# Antibody Fv mutations against a putative restriction endonuclease from Actinomycetes

Target: MSAGPVAPAWMHEHVTAEQYDSWSEEQCAGIEIVDGMVVVSPSASKRRNRLARILANALDSAAGREWNADTDFDVRLQDVPLSNRRPDVVVHRADAIDVTPTRPEHVLLVVEAAAPFPVEVDLGAV

Starting Fv, numbered sequentially along each chain: VH: EVKLVESGGGLGQPGGSLRLSCATSGFTFSIWNMNWARQPPGKALEWLGFIRNKAQGETTEYSASVKGRFTISRDNSQGILYLQMNTLRAEDSATYYCARQSRRGLDYWGQGTSVTVSS VL: DVLMTQTPLSLPVSLGDQASISCRFSQSDLHSDIKKYLEWYLQKSGQSPKLLIYKASNRFSGVPDRFSGSGSGTDFTLKISRVEAEDLGVYYCFQKLKTPYTFGGGTKLEIK

Folding the sequences together gives this model.
Amino acid sequence: MSAGPVAPAWMHEHVTAEQYDSWSEEQCAGIEIVDGMVVVSPSASKRRNRLARILANALDSAAGREWNADTDFDVRLQDVPLSNRRPDVVVHRADAIDVTPTRPEHVLLVVEAAAPFPVEVDLGAV
Amino acid sequence: EVKLVESGGGLGQPGGSLRLSCATSGFTFSIWNMNWARQPPGKALEWLGFIRNKAQGETTEYSASVKGRFTISRDNSQGILYLQMNTLRAEDSATYYCARQSRRGLDYWGQGTSVTVSS
Amino acid sequence: DVLMTQTPLSLPVSLGDQASISCRFSQSDLHSDIKKYLEWYLQKSGQSPKLLIYKASNRFSGVPDRFSGSGSGTDFTLKISRVEAEDLGVYYCFQKLKTPYTFGGGTKLEIK
């Protein structure tokens, strides 16, 4: 959360999928959307961000051509009301169906670098 | 359905001016950053600049090749993006494209409008 | 400014071949995740560019799975596993890491 006297307008309003999709990576840093509302995560440190990149690169190298590993990648739970997660690392199908953004059924693994254990992930056929 | 349509191209004179328009529909124009790019005949694409959305103050960034000569602006009520081209040069001859910017890339482009600057 | 070096400039193929196109950033020591800002575009003859790949490896909606992107650091690759006639055209890498944003010089994929 910004320490300033006035938070940006986008933090106080219900966010639609269109609004969220129009935002830059910098605008999405440290936030998630739950039922249209912005939820601010604990601030990402330079160390946490570096660890996430290192882990993502290692997972990407190990995953082969079937899977991609990305940092701060959108996982869209629902469009209306908008719910969208941005885990530190997401391992998701490289051959995802022509659906953008990525949905939970195309996700193998989610990692939170600051958490003591991975977030619950149901991968189905994996 | 998202659409972008450029217009206003044509023949220009060196040192003269032209204004290009990009009419948009199918999305809430005022919340999106918008870009201009160009392509001289037989040459590579060149990014020219963008204009930020209304909430970010509609500030602009430009490539060195056009900075100080070209101005990007927007009419959010009509959903129109503009490129004001002043001090035209022969090397400004190109097809000009507008494009919408998302976090995933320049996801929608217009068909382009041709500008020829005769010397 | 970030310089994008794309190779090869021309890539003659037969239909059904695998094709591989490279893009290299001029700057290697930035403390940024360059992968997040790398995109690939295809421009078919007489058409506007179309987005293929974003964040270096993620296919945009409607892009066939024969296209794949990979890479890390400053070196990135676009591969086409089995070239089809509709894949012919000029491919561009593009960076949105820093303004001014820049395209690579293009790679023309054409029939031998």

All structures were computed, and every effect on binding was inferred from those models rather than measured.

## CDR-H1, CDR-H2 and the neighbouring VL loops

Step 1 combined VH F27I, VH I31R and VL R59Y, and was predicted to come out far behind the starting sequence. In CDR-H1, VH I31 had rested against target E18, Q19 and S22, while VH F27 only grazed E18. In CDR-L2, VL R59 had hydrogen-bonded to the backbone of target A94. The variant could not be placed reliably on the target, so its contacts offered no explanation.

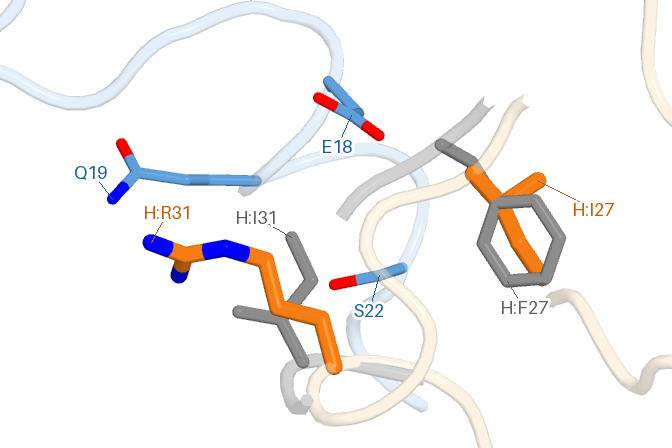
VH I31R and F27I near target E18, Q19 and S22, with old side chains in gray, new ones in orange and target residues in blue. In every panel, a dashed line is a polar contact in that particular model; the text counts only contacts that most of the models share.

Step 2 introduced VH I31T and VL H31D, and predicted affinity was higher than that of the parent sequence. VH T31 gave up the isoleucine's packing but kept the backbone hydrogen bond to target S22 and added another, as suits a small hydroxyl side chain facing a serine. VL position 31 had no stable contact before or after. CDR-H1 lost its hydrogen bonds to target E18, while in CDR-H2, VH R52 paired with target E26, and VH N53 and Q56 bonded to target Q27 and S24, respectively. This wider polar contact may explain the gain. Both mutations entered the parent sequence.

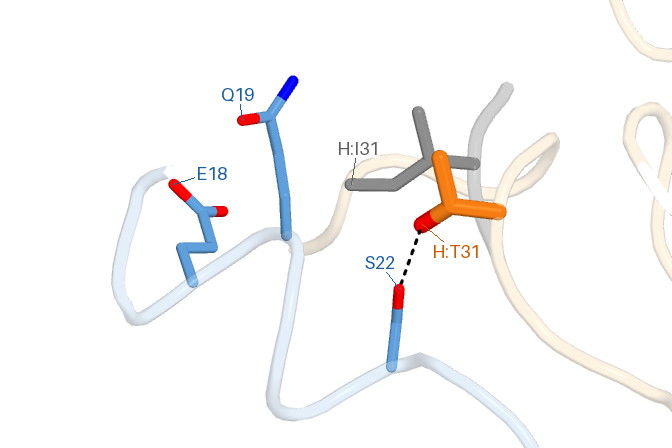
VH I31T beside target E18, Q19 and S22.

With VH T28K, VH Q56Y and VL Y37K in step 3, binding was expected to be far poorer. VH Y56 lay against target W10 and Q27 but lacked the glutamine's hydrogen bonds to S24 and E26. VL K37 hardly reached target E25, against which the tyrosine had packed, and VH position 28 stayed peripheral. Offering lysines to an acidic surface evidently did not make up for the lost contacts.

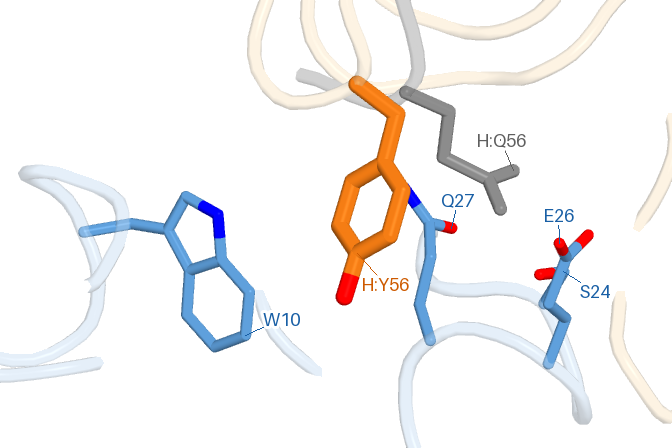
VH Q56Y with target W10, S24, E26 and Q27.

## CDR-L1, CDR-L2 and the adjoining VH loops

Step 4, VL L30D with VL S57R, came out about level with the parent sequence in the predictions. VL R57 kept the serine's backbone hydrogen bond to target N68 and was long enough to form a salt bridge with target D60. VL D30, like the leucine, found no lasting partner. The added contacts brought no clear advantage, and neither mutation was retained here.

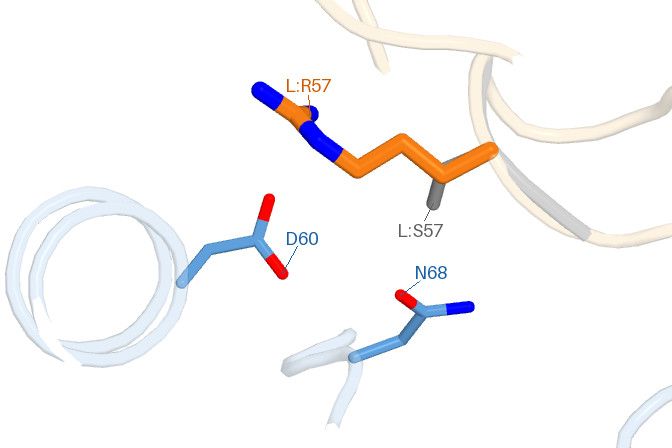
VL S57R beside target D60 and N68.

Step 5 paired VH Q56N with VL S32D, and the variant's modelled affinity was much lower. The shorter VH N56 bonded to target Q27 instead of S24 and E26, and the neighbouring links from VH R52 to target E26 and VH N53 to target Q27 disappeared. VL D32 lost the serine's backbone hydrogen bond to target R53, despite its complementary charge. These losses apparently outweighed gains elsewhere, including a salt bridge from VH R104 to target D21.

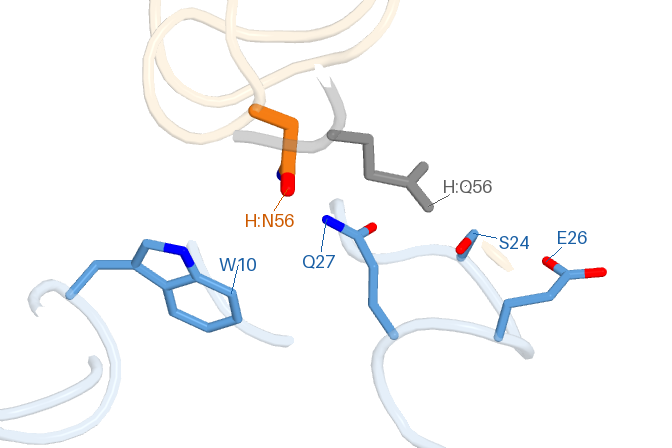
VH Q56N with target W10, S24, E26 and Q27.

For step 6, VH N53I and VL S61Y, the prediction was far poorer binding. Isoleucine could not supply the side-chain hydrogen bonding available to VH N53, which had bonded to target Q27. Tyrosine added bulk where VL S61 had only brushed target D98. No dependable arrangement of the complex emerged, leaving the cause uncertain.

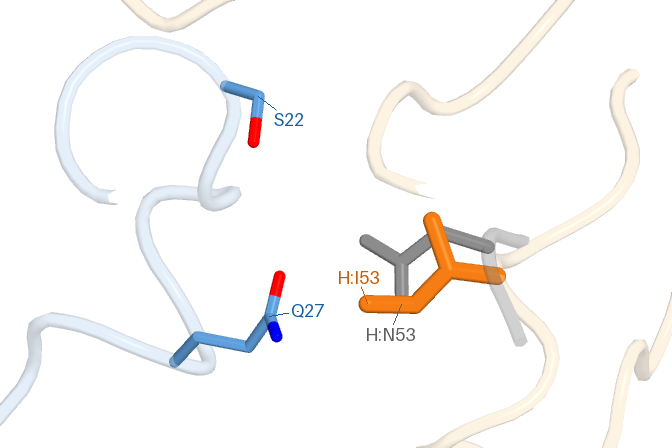
VH N53I, laid onto the parent's pose, near target S22 and Q27.

Step 7 brought together VH Q101E, VL L30D and VL R59Y, and was computed to finish roughly even with the parent sequence. VL D30 made a backbone hydrogen bond to target R53. VL Y59 packed against target I97, replacing the arginine's contacts with A94, D95 and A96, and VL N58 lost its bond to target H92. VH position 101 remained out of steady contact. Gains and losses may have cancelled, and the parent was kept.

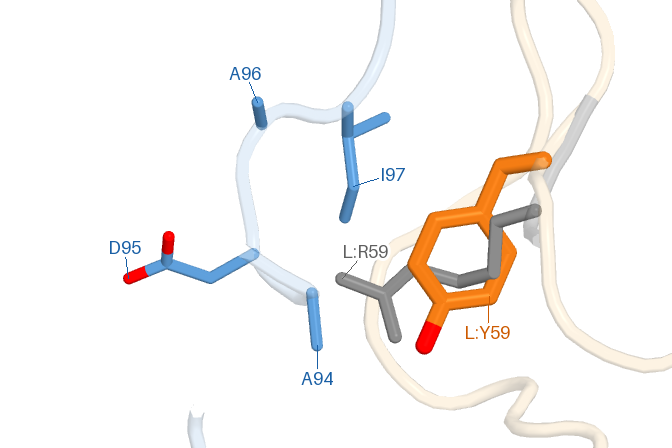
VL R59Y beside target A94, D95, A96 and I97.

In step 8, VH Q101E with VL S57R gave a higher predicted affinity. Where the serine had bonded only to target N68, VL R57 now also formed salt bridges with D60 and D70, spanning acidic groups on a helix and a strand. VH E101 merely skimmed target S22, but the Fv shifted: VH A55 met target W10, VH S102 met target S22, and VH R103 made a backbone-to-backbone hydrogen bond with target W23. VH Q56 released target S24 and E26. Each mutation had earlier appeared in a neutral combination, so the benefit may have depended on the pair and the altered pose. Both were carried forward.

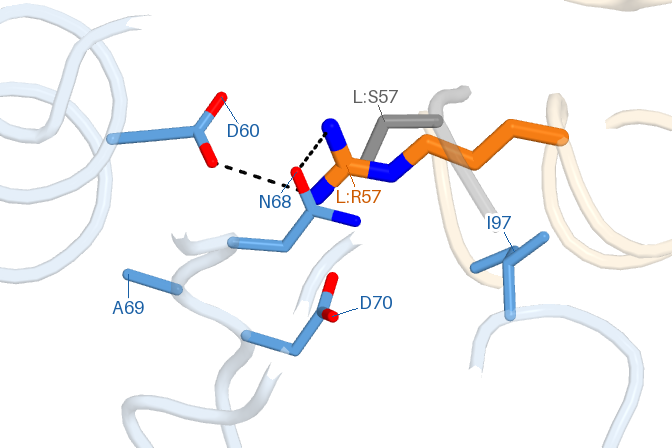
VL S57R with target D60, N68, A69, D70 and I97.

With VL L30D, N58M and R59Y in step 9, binding was expected to improve. VL D30 formed a salt bridge with target R50 and a backbone hydrogen bond with R53, which the leucine had scarcely reached. VL M58 packed on target F73, whereas the asparagine had lain against I97. VL Y59 took over I97, giving up the arginine's salt bridge to target D98. An acid facing a basic helix, with hydrophobic side chains on hydrophobic loop residues, was a plausible basis for the gain, although no single contribution was isolated. All three joined the parent sequence.

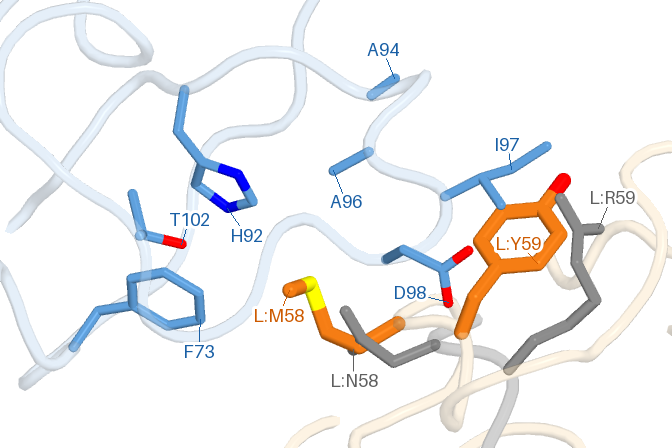
VL R59Y and N58M with target F73, I97, D98 and nearby residues.

Step 10 tested VL Y37S and the framework mutation VL Y54D, and was predicted to fall behind the parent sequence. The tyrosines had respectively packed on target E25 and hydrogen-bonded to target T100, and neither short replacement held a contact. The pose moved, costing VH R103 its salt bridge to target D21 and its backbone pairing with W23. VL D31 gained a salt bridge to target R53 and VH Q56 recovered its earlier bonds, but the tyrosines' reach seemed to matter more.

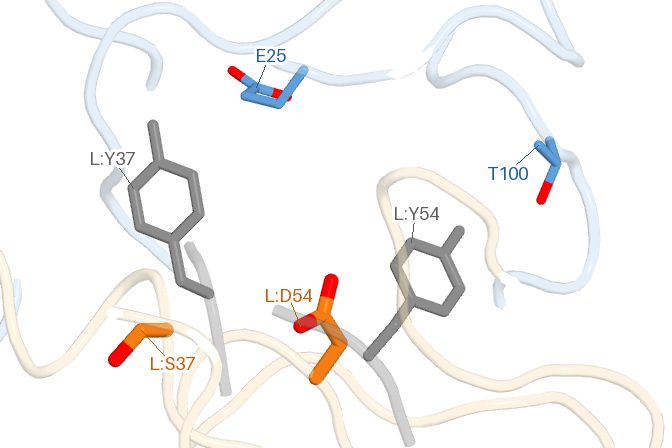
VL Y37S and Y54D near target E25 and T100.

## CDR-H3 and the surface around target S22

Step 11 combined VH R103V with VL S61G, and modelled affinity dropped sharply. In CDR-H3, VH R103 had formed salt bridges with target D21 and D74, bonded to the backbone at Y20 and W23, and packed along Y20, S24, E25 and C28. Valine was left with backbone hydrogen bonds to target D21 and W23 and packing on D21. Since VL S61 had only a marginal contact to lose, the missing arginine was the likelier cause.

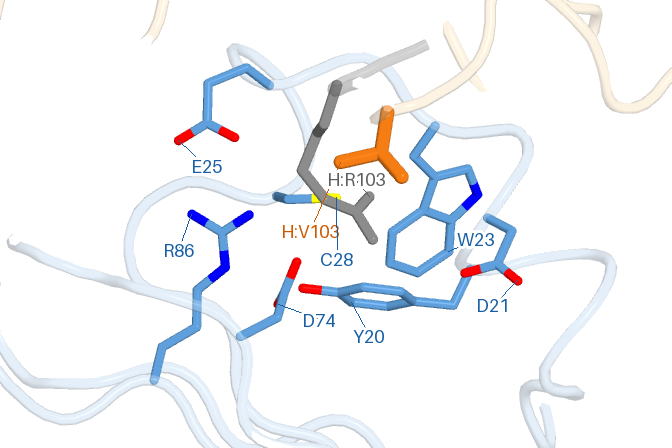
VH R103V with target Y20, D21, W23, E25, C28, D74 and R86.

For step 12, VH R103A and VL Y37R, binding was likewise predicted to be much poorer. VH A103 kept the backbone pairing with target W23 and packed on E25, but the salt bridges were gone. VL R37 lay against target E25 as the tyrosine had, without forming an ion pair, and VL D33 lost its hold on target T71. An arginine added in VL apparently could not stand in for the one removed from CDR-H3.

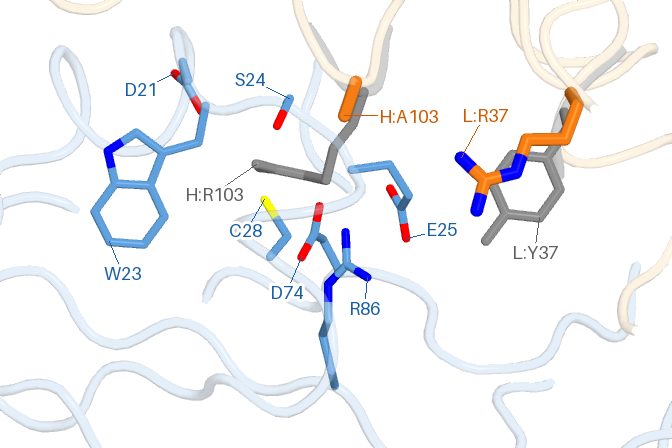
VH R103A and VL Y37R with target D21, W23, E25, D74 and nearby residues.

Step 13, VH T31S with VL S61Y, trailed the parent sequence by a wide margin in the predictions. VH S31 retained only the backbone bond to target S22, and VL Y61 made no stable contact. VH S102 also left target S22, and VH R103 lost its backbone pairing with target W23. Threonine's methyl group may have helped orient its hydroxyl, but VL S61Y had also featured in step 6, and either mutation could have been responsible.

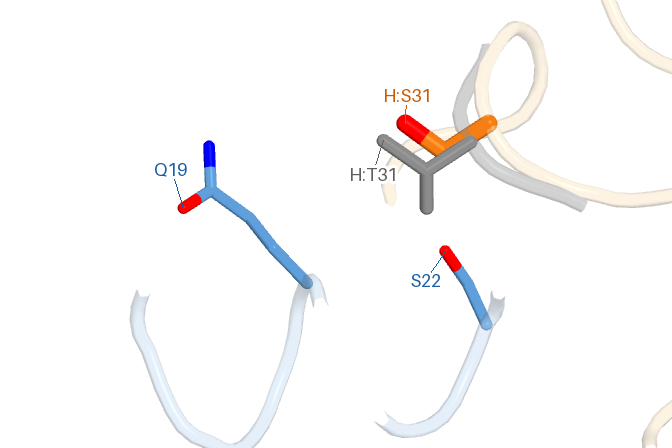
VH T31S beside target Q19 and S22.

In step 14, the variant carrying VH R52D and R103V had a far lower computed affinity. VH D52 placed a negative charge where arginine had paired with target E26, and made only slight contact with Q27. VH V103 again lacked the salt bridges to target D21 and D74. CDR-H1 regained bonds to target E18, but contacts with S22, Q27 and W10 were lost. Removing both arginines probably left this acidic surface poorly complemented.

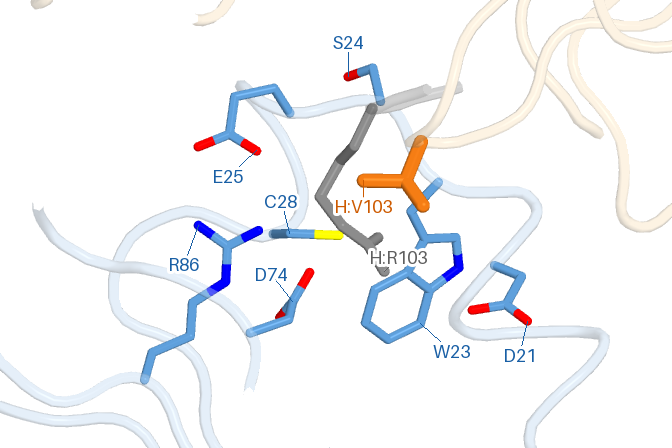
VH R103V with target D21, W23, E25, D74 and nearby residues.

## Side chains flanking CDR-H3 and on the VL rim

With VH W32S and VL M58V in step 15, much weaker binding was expected. VH S32 scarcely reached target S22, on which the tryptophan had packed. The shorter, branched VL V58 contacted target V99 instead of F73. VH R103 gained packing on target D74 but lost a hydrogen bond to the W23 backbone. Both replacements were smaller, suggesting that the interface was less well filled.

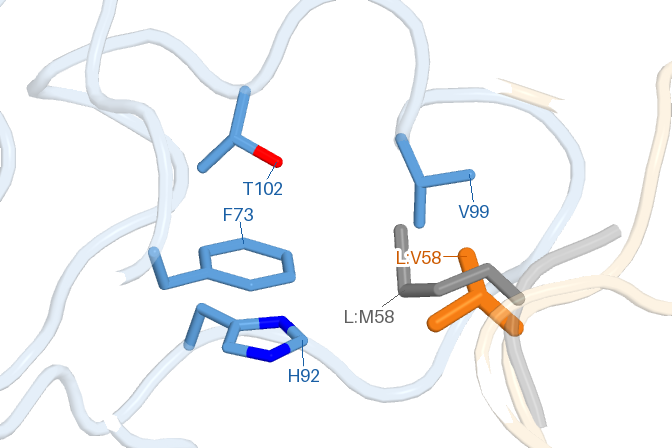
VL M58V with target F73, H92, V99 and T102.

Step 16 introduced VH S102M and VL D30W, and was predicted to come out far behind. VL W30 kept the backbone bond to target R53 but exchanged the salt bridge to R50 for packing. VH M102 lost the serine's contact with target S22 and only grazed D21. The VH R103 backbone pairing with target W23 and the VL D33 contacts with target T71 also vanished. The added bulk may have disturbed both loops.

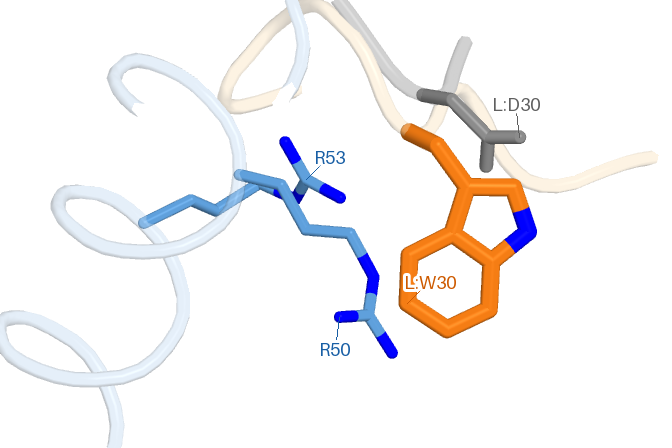
VL D30W beside target R50 and R53.

Step 17 combined VH T28N, N33D and N53G, and predicted affinity was much lower. VH N28 gained a backbone hydrogen bond to target E18, but VH G53 lost the bond to target Q27. VH D33 stayed marginal, like the asparagine, while adding negative charge near an acidic region. The VH R52 salt bridge to target E26 broke, and packing on target W10 and S22 was reduced. As in steps 5 and 14, renewed contact with E18 did not appear to compensate for a loosened CDR-H2.

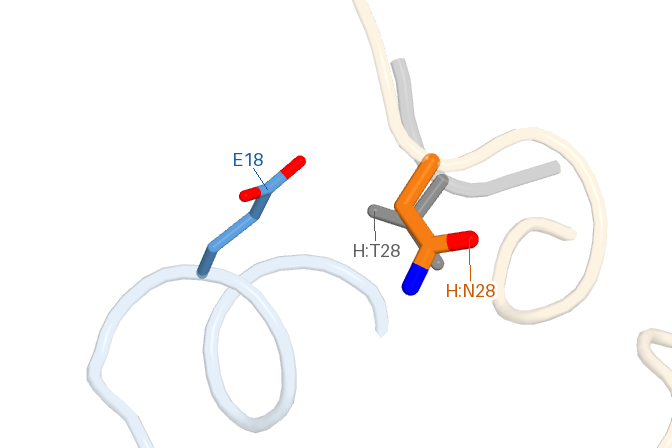
VH T28N beside target E18.

## The assembled interface

The best design was the product of step 9, carrying VH I31T and Q101E and VL L30D, H31D, S57R, N58M and R59Y. Its interface was modelled with confidence, and it was predicted to bind far better than the starting Fv.

Its sequence was: VH: EVKLVESGGGLGQPGGSLRLSCATSGFTFSTWNMNWARQPPGKALEWLGFIRNKAQGETTEYSASVKGRFTISRDNSQGILYLQMNTLRAEDSATYYCARESRRGLDYWGQGTSVTVSS VL: DVLMTQTPLSLPVSLGDQASISCRFSQSDDDSDIKKYLEWYLQKSGQSPKLLIYKARMYFSGVPDRFSGSGSGTDFTLKISRVEAEDLGVYYCFQKLKTPYTFGGGTKLEIK

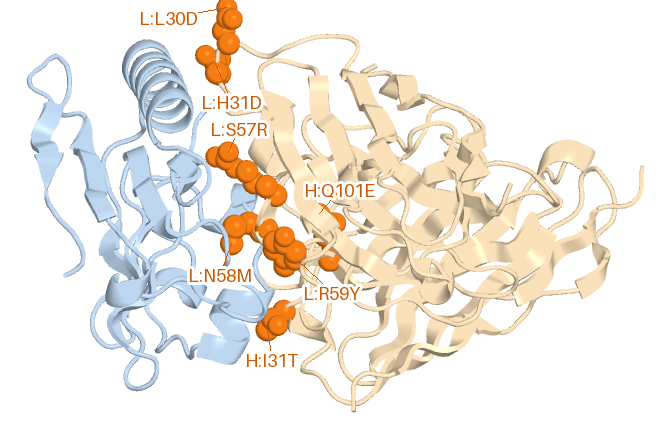
The whole final complex, with the target in pale blue, the Fv in pale orange and side chains that differ from the start as orange spheres.

The predictions favored long basic side chains that reached the target's acidic residues: VH R103 at D21 and D74, VH R104 at D21, VH R52 at E26, VL K36 and K55 at E25, and VL R57 at D60 and D70. Every variant lacking VH R103 was predicted to be far worse, even though that arginine sat near target R76 and R86. The basic helix bearing target R50 and R53 was instead suited by an acid, VL D30.

Around these charges, the models favored small hydroxyl residues at VH 31 and 102, particularly threonine at 31, and tryptophan at VH 32, all facing target S22. The amides VH N53 and Q56 served target Q27. VL M58 and Y59 covered target F73 and I97, and tyrosines at VL 37 and 54 reached target E25 and T100.

The predictions disfavored combinations that shortened these contacting side chains, loosened CDR-H2, added bulk at VH 102 or VL 61, or introduced charge without a partner in reach. Because mutations were always made in groups, these preferences remained inferences about individual positions.